The target is a streptococcal protein containing the sterile alpha motif domain of DNA processing protein A.

Target sequence: MDNFDIYKLKTAGLTNQQVINVLEYAEIREKELSVKDMAVVSECRNPALFIEKYLQLDDDLLRQEFEKFPSFSILEDVYPWDLSEIYNPPVLLFIKVIWIC

Starting nanobody, numbered sequentially like the target: QVQLVESGGGSVQAGGSLRLSCAASGRTDRRYPMAWFRQAPGKERENVAVIAAFTGITYYAESVKGRFTISRDNAKNTVYLQMNSLKPEDTAVYYCAAFDRGLRRRFTAENAAYWGQGTQVTVSS

Modelled complex:
């Protein structure tokens, strides 16, 4: 899974913890997961709703939004380490350019 | 920057149990995926068990499924390997390893970032 995949999971309604469940399962089992697999391993409350939202997403439109800013995930070493230890840490961070007026 | 120290190895009769510990020190404020490896005489070092950094999701080699359990105590920065129903084939030096976090990581010996010095486990028939 890459950072776009994380963005898509969040957009489809998974919480940060539910995304972490999916990411670590895929990492540890070295396995590509179907959307049904992701619904199960995420432990989300409404798997059918997640699957429906996920399959309705337009990857091209979603990628345009995703690519507006650089990002890094909780799985990367550059992720602020003490932020990864708070309750319900954000799985994906975006770097925004500050406008100077 | 992470140091790993294994303990709990020893000699035991077949069918017995041992519990290995891996204490981490240094930069322990980060959670790493952790693994146990073992190396029998004349063989390559092999993955025995892996535990995820955040969720505690686990993986086991087929040869140890149902007999070995990896676990983590984050408050103590310690990873354990509970080994039950030990067989002579389990005789090896057991190593604790930590992996840097990253996308699409394979948990092989070549990819481990940090190693302990190992602890000997000997199972006699």
């Amino acid at each position: 899974m890459d950072n776009f995949d994380i963005y898509k999971l969040k957009t489809a309604g998974l919480t940060n913890q539910q995304v972490i469940n999916v990411l670590e399962y895929a990492e540890i089992r070295e396995k590509e997961l179907s959307v049904k697999d992701m619904a199960v391993v995420s432990e989300c409350r409404n798997p059918a709703l997640f699957i429906e939202k996920y399959l309705q997403l337009d990857d091209d439109l979603l990628r345009q939004e995703f690519e507006k800013f650089p990002s890094f995930s909780i799985l990367e070493d550059v992720y602020p380490w003490d932020l990864s230890e708070i309750y319900n840490p954000p799985v994906l961070l975006f770097i925004k350019v500050i406008w100077i007026c | 920057q992470v140091q790993l120290v294994e303990s709990g190895g020893g000699s035991v009769q077949a069918g017995g149990s041992l519990r290995l510990s891996c204490a981490a020190s240094g930069r322990t404020d980060r959670r790493y995926p952790m693994a146990w490896f073992r190396q029998a005489p004349g063989k390559e070092r092999e993955n025995v068990a892996v535990i995820a950094a955040f969720t505690g999701i686990t993986y086991y080699a087929e040869s140890v499924k149902g007999r070995f359990t990896i676990s983590r105590d984050n408050a103590k920065n310690t990873v354990y390997l509970q080994m039950n129903s030990l067989k002579p084939e389990d005789t090896a030096v057991y190593y604790c390893a930590a992996f840097d976090r990253g996308l699409r990581r394979r948990f092989t010996a070549e990819n481990a970032a940090y190693w302990g010095q190992g602890t000997q486990v000997t199972v006699s028939s």

All structures and binding outcomes here come from computation, not from experimental measurement.

## Round 1

What happens when the binder's CDR2 changes Val50 to Tyr, Ala53 to Thr and Phe54 to Lys? Val50 grazes target Ile28, Ala53's backbone hydrogen-bonds to target Glu24, and Phe54 rests against a patch including target Ile20 and Ile74.

Computed binding drops steeply, and no reliable pose emerges. A charge on that greasy patch may be costly, as may the added bulk at 50 and 53.

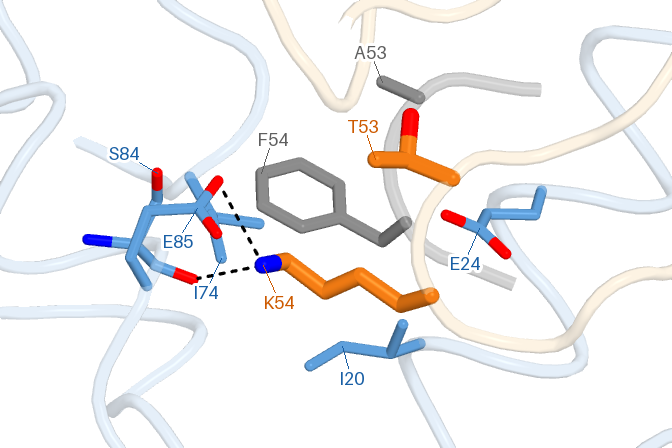
Phe54 to Lys and Ala53 to Thr near target Ile20, Glu24 and Ile74, with old side chains gray, new ones orange and target residues blue. Dashes in these pictures mark polar contacts in a single prediction; the text follows the consensus of the predictions, so the two can differ.

## Round 2

How does the binder fare with Arg30 to Met, Arg106 to His and Phe107 to His? Arg30 forms a salt bridge with target Asp77, Arg106 touches target Glu30, and Phe107 lies against target Glu27 and Ile28.

It ranks about level with the parent, which stays. Met30 loses steady contact and His106 only brushes Glu30, but His107 keeps both neighbours, suggesting another ring can serve there.

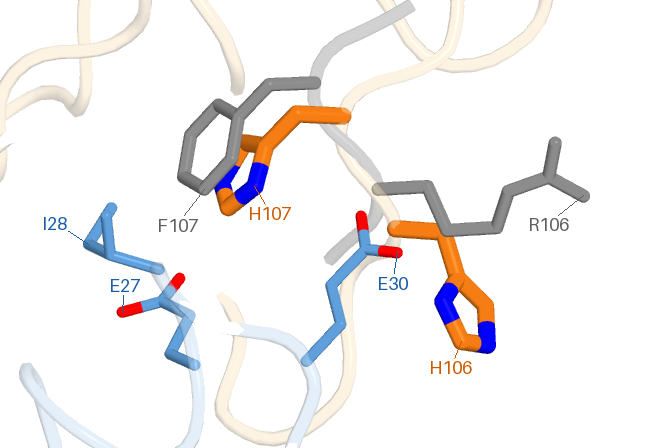
Phe107 to His and Arg106 to His beside target Glu27, Ile28 and Glu30.

## Round 3

What follows from Arg31 to Asn, Thr55 to Arg and Arg105 to Lys? Arg31 pairs with target Glu85, Thr55 hydrogen-bonds to target Glu24 through backbone and side chain, and Arg105 skims target Glu27.

The variant ranks far worse and cannot be placed confidently. Arginine's charge suits glutamate, but it may be too long to replace threonine's close hydrogen bond.

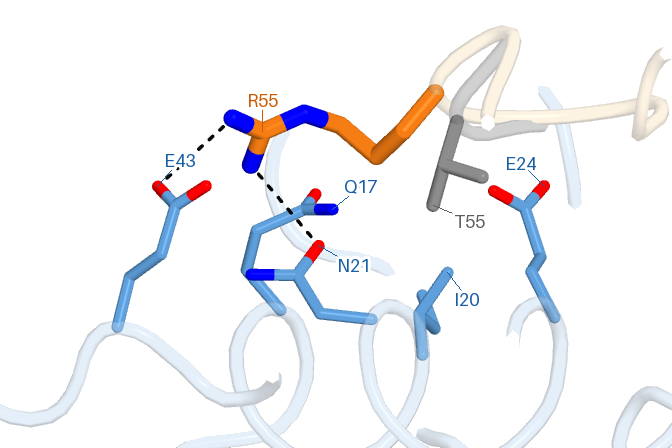
Thr55 to Arg near target Ile20, Asn21 and Glu24.

## Round 4

What about Phe54 to Gln, Ile57 to Leu and Leu103 to Phe? Phe54 covers target Ile20 and Ile74, Ile57 meets target Glu24, Tyr25 and Ile28, and Leu103 touches target Asp2 and Leu75.

This is a much poorer predicted binder, with no dependable pose. A polar residue at 54 is again a suspect, though not isolated.

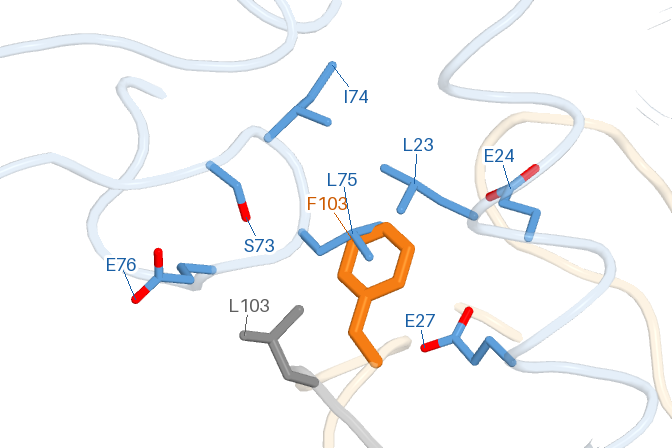
Leu103 to Phe near target Ile74 and Leu75, with the variant overlaid on the parent's pose.

## Round 5

What do Ile57 to Val and Asp100 to Arg do? Ile57 lies along the target helix carrying Tyr25 and Ile28, while Asp100 sits near the like-charged target Asp77.

Computed binding hardly moves, so the parent stands. Val57 keeps Tyr25 and Ile28. Arg100 gains a salt bridge to Asp77 while binder Arg30 loses its own, so the changes may cancel.

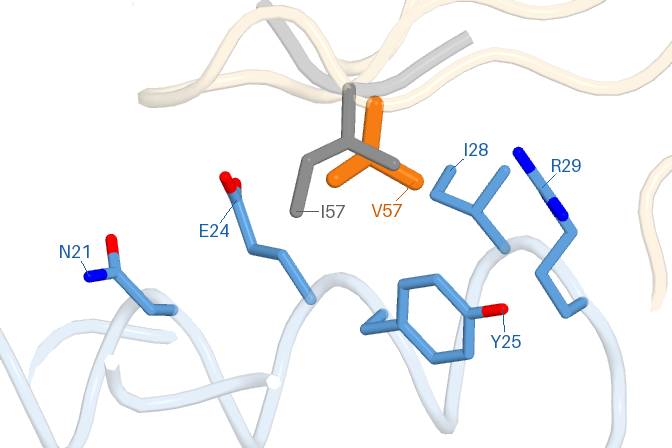
Ile57 to Val beside target Glu24, Tyr25 and Ile28.

## Round 6

What comes of Asp29 to Gln with Phe54 to Leu? Binder Asp29 leans on target Trp81, and Phe54 on target Ile20, Glu24, Ile74 and Ser84.

The pair is predicted to boost binding and becomes the parent. Leu54 keeps all but Ser84, suggesting that hydrophobicity matters more than a ring. Gln29 makes no steady contact, but removing an acid may suit this acidic surface. Binder Arg27 now pairs with target Glu85, while Arg30 lets go of target Asp77.

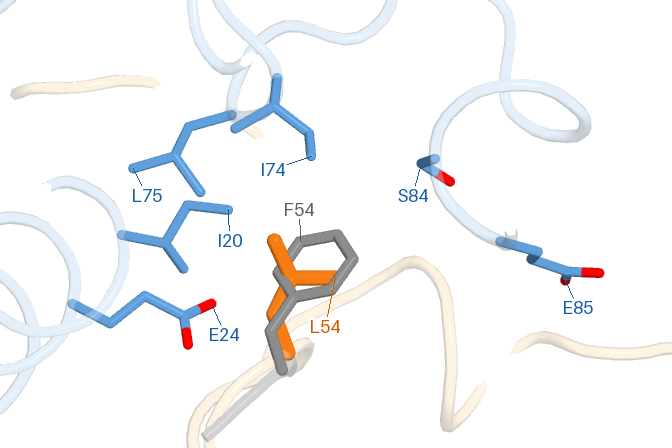
Phe54 to Leu among target Ile20, Glu24, Ile74 and Leu75.

## Round 7

How do Thr55 to Asn, Arg101 to Lys and Arg106 to Gly compare? Thr55 hydrogen-bonds to target Glu24, Arg101 contacts that same residue and target Leu75 to Asp77, and Arg106 grazes target Glu30.

They are predicted to diminish binding sharply, leaving the pose uncertain. Asparagine is polar too, but may lack the shape that positions threonine's hydroxyl.

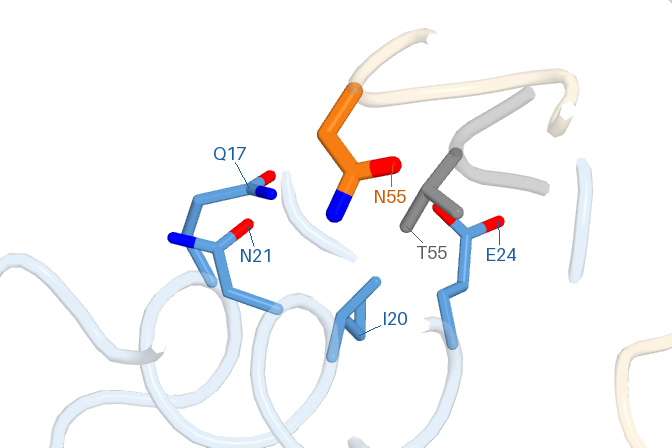
Thr55 to Asn near target Ile20, Asn21 and Glu24.

## Round 8

What if CDR3 changes Asp100 to Phe, Arg106 to Ser and Phe107 to Tyr? Asp100 neighbours target Asp77, Arg106 brushes target Glu30, and Phe107 covers target Glu27 and Ile28.

The design ranks worse. Phe100 rests on Asp77 and Tyr107 adds a backbone hydrogen bond to Glu30, but binder Ile57 slips off Ile28. That lost packing may outweigh the gains.

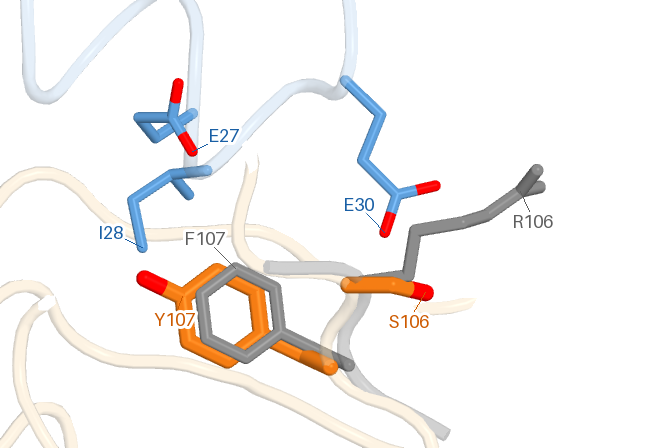
Phe107 to Tyr and Arg106 to Ser beside target Glu27, Ile28 and Glu30.

## Round 9

Where do Arg27 to Tyr and Arg31 to Leu lead? In CDR1, Arg27 pairs with target Glu85 and Arg31 lies against target Trp81.

The variant is predicted to bind far more weakly. Leu31 still touches Trp81, but Tyr27 has no steady partner, and CDR3 loses contacts with target Leu75 and Asp77. Stripping two positive charges beside an acidic surface may be responsible.

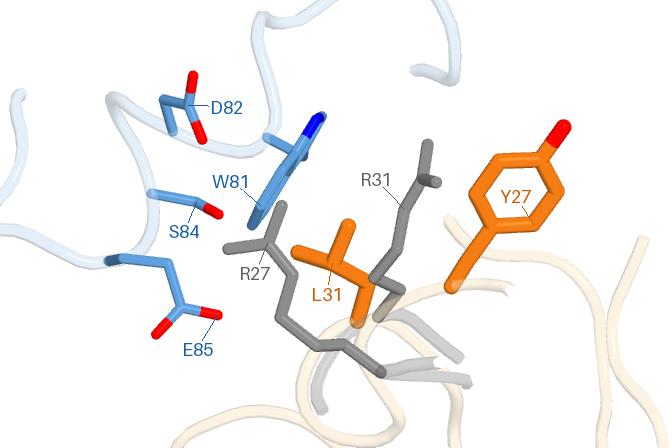
Arg31 to Leu and Arg27 to Tyr near target Trp81 and Glu85.

## Round 10

And Arg31 to Tyr with Gly56 to Lys? Arg31 rests on target Trp81, while Gly56 scarcely reaches target Glu24.

Predicted binding is essentially unchanged, and the parent remains. Tyr31 keeps Trp81 and Lys56 finds no steady partner. Binder Arg27 loses its salt bridge to target Glu85, so that pairing seems dispensable.

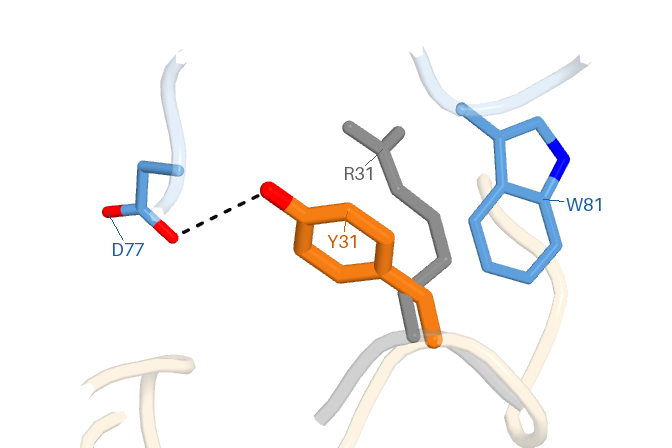
Arg31 to Tyr near target Asp77 and Trp81.

## Round 11

What results from Tyr32 to Ser and Tyr59 to Lys? Tyr32 skims target Asp77, and Tyr59 lies against target Ile28 and Arg29.

The design ties with the parent and does not replace it. Lys59 keeps those neighbours and adds a salt bridge to target Glu30. Ser32 loses touch, and contacts lost by binder Arg27, Arg101 and Leu103 may offset the gain.

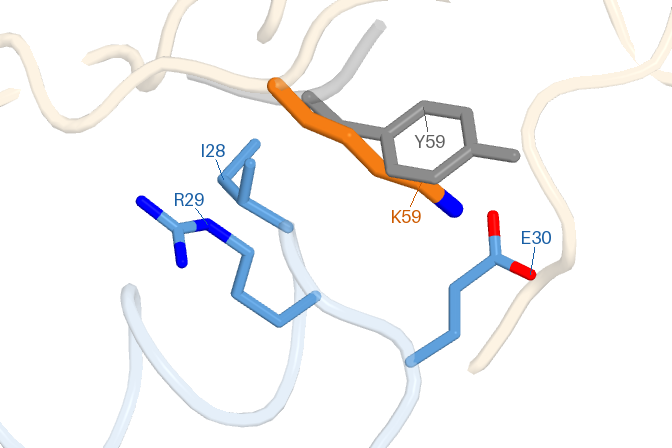
Tyr59 to Lys beside target Ile28, Arg29 and Glu30.

## Round 12

What is the effect of Arg27 to Lys, Thr55 to Leu and Ile57 to Phe? Arg27 pairs with target Glu85, Thr55 bonds to target Glu24, and Ile57 meets target Tyr25 and Ile28.

Computed binding goes far down, with no trustworthy pose. Leucine has no hydroxyl for Glu24, and phenylalanine may crowd the helix.

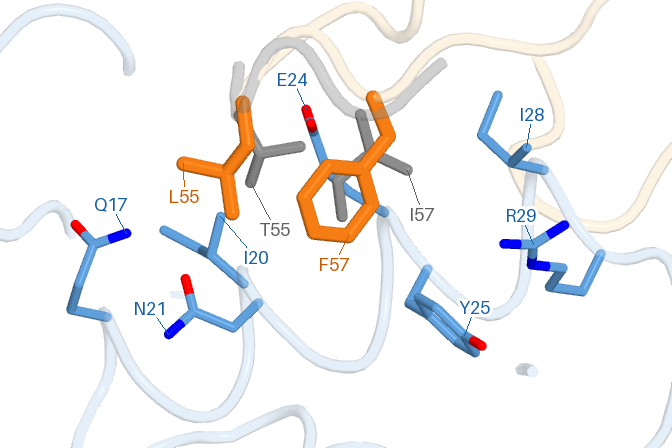
Thr55 to Leu and Ile57 to Phe along target Glu24, Tyr25 and Ile28.

## Round 13

How about Ile51 to Arg, Ala53 to Asn and Arg106 to Pro? Ile51 and Arg106 only brush target Ile28 and Glu30, respectively, while Ala53's backbone bonds to target Glu24.

The result is a far poorer predicted binder whose placement is unresolved. Position 53 may lack room, or a charge at the usually buried position 51 may unsettle CDR2.

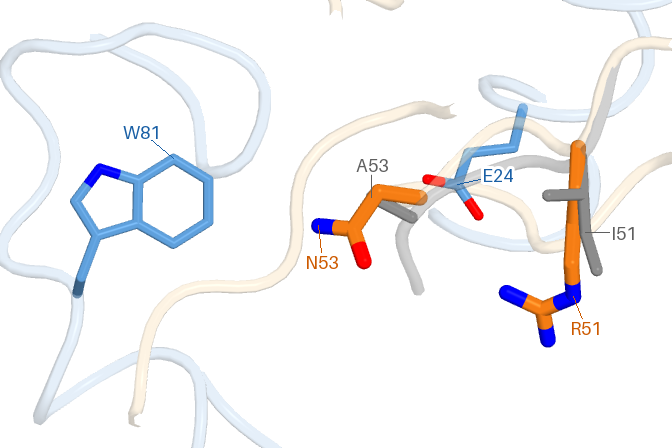
Ala53 to Asn and Ile51 to Arg with target Glu24 and Trp81, overlaid on the parent's pose.

## Round 14

What do Thr58 to Val, Tyr59 to Arg and Arg106 to His bring? Thr58's backbone bonds to target Arg29, Tyr59 touches target Ile28 and Arg29, and Arg106 grazes target Glu30.

This variant is predicted to bind more tightly and takes over as parent. Val58 and His106 keep the old contacts. Arg59 adds a salt bridge to Glu30 and a hydrogen bond to Ile28's backbone. Lysine made no such backbone bond, which may explain the difference.

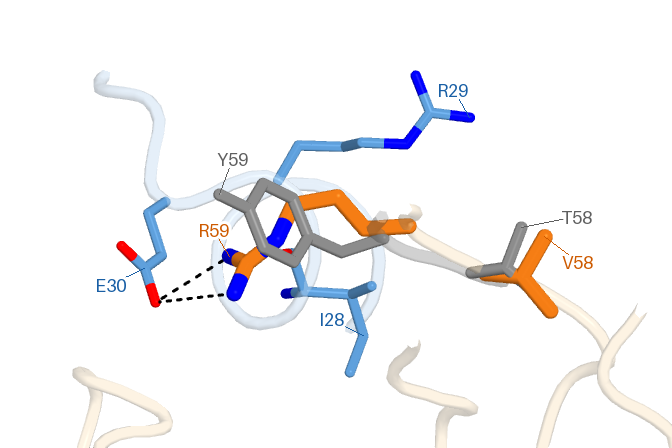
Tyr59 to Arg and Thr58 to Val beside target Ile28, Arg29 and Glu30.

## Round 15

What happens with Gly56 to Glu, Arg101 to Asp and Leu103 to Gly? Here Arg101 bonds to target Ile74's backbone and touches target Leu75, while the other two have no steady contact.

Computed binding goes up, and the edits carry forward. Glu56 and Gly103 remain unengaged. Asp101 hydrogen-bonds to target Asp77's backbone despite their like charges. Binder Gly102 releases Leu75, while Arg104 now bonds to Leu75's backbone and forms a salt bridge with target Glu27. A rearranged CDR3 may account for the gain.

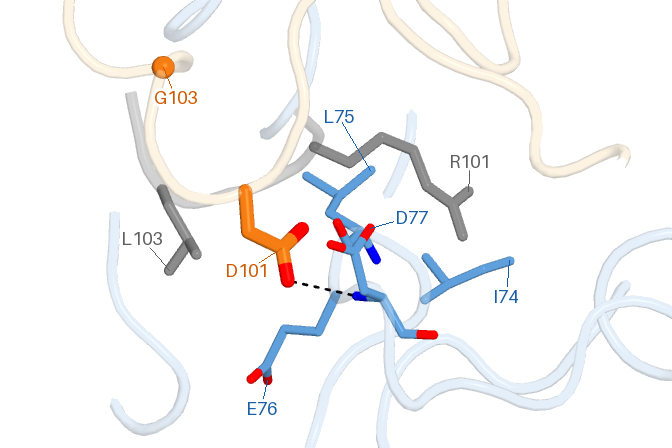
Arg101 to Asp and Leu103 to Gly near target Leu75, Glu76 and Asp77.

## Round 16

What follows from Arg30 to Asn, Pro33 to Ala and Ile51 to Pro? Arg30 now bonds to the backbone of target Leu75 and Glu76 and pairs with target Asp77. Pro33 and Ile51 lightly touch target Ile28.

The design ranks far worse, without a credible pose. Since methionine was tolerated at 30 in an earlier parent, distortion from moving prolines is as plausible as the lost arginine.

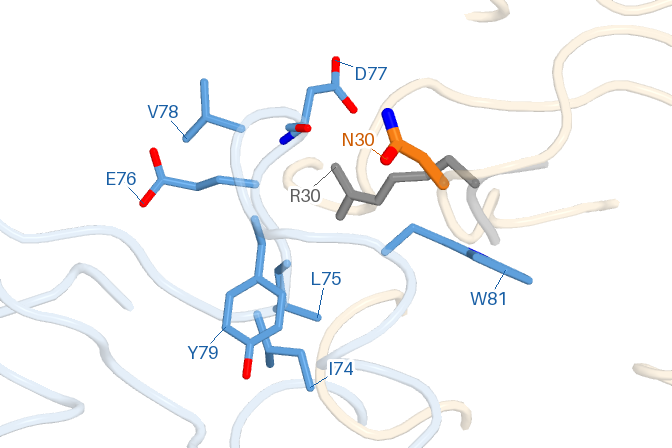
Arg30 to Asn near target Leu75, Glu76, Asp77 and Trp81, overlaid on the parent's pose.

## The final design

Which design comes out ahead? The one from round 15, which carries the edits of rounds 6, 14 and 15, has a confidently modelled interface and ranks far better than the start.

Final sequence: QVQLVESGGGSVQAGGSLRLSCAASGRTQRRYPMAWFRQAPGKERENVAVIAALTEIVRYAESVKGRFTISRDNAKNTVYLQMNSLKPEDTAVYYCAAFDDGGRRHFTAENAAYWGQGTQVTVSS

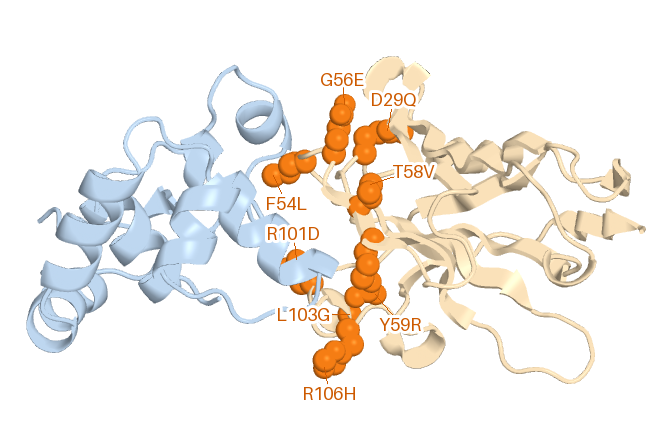
The final complex, with the target pale blue, the binder pale orange and side chains changed from the start as orange spheres.

What does this target want from a binder? The predictions favor a CDR2 fitted closely around target Glu24: small Ala53, hydrophobic Leu54 against target Ile20 and Ile74, Thr55's hydroxyl, and isoleucine or valine at 57 against target Tyr25 and Ile28. A ring at binder position 107 covers target Glu27 and Ile28.

Around this core they favor arginines reaching target acids: Arg59 to Glu30, Arg104 to Glu27, Arg30 to Asp77 and Arg31 to Glu85. Placement seems to matter more than net charge, since the best design also gains two acids.

They disfavor polar residues at 54, enlarging 53, replacing Thr55 or Ile51, and removing Arg27 and Arg31 together. Every round combines edits, so these preferences remain inferences.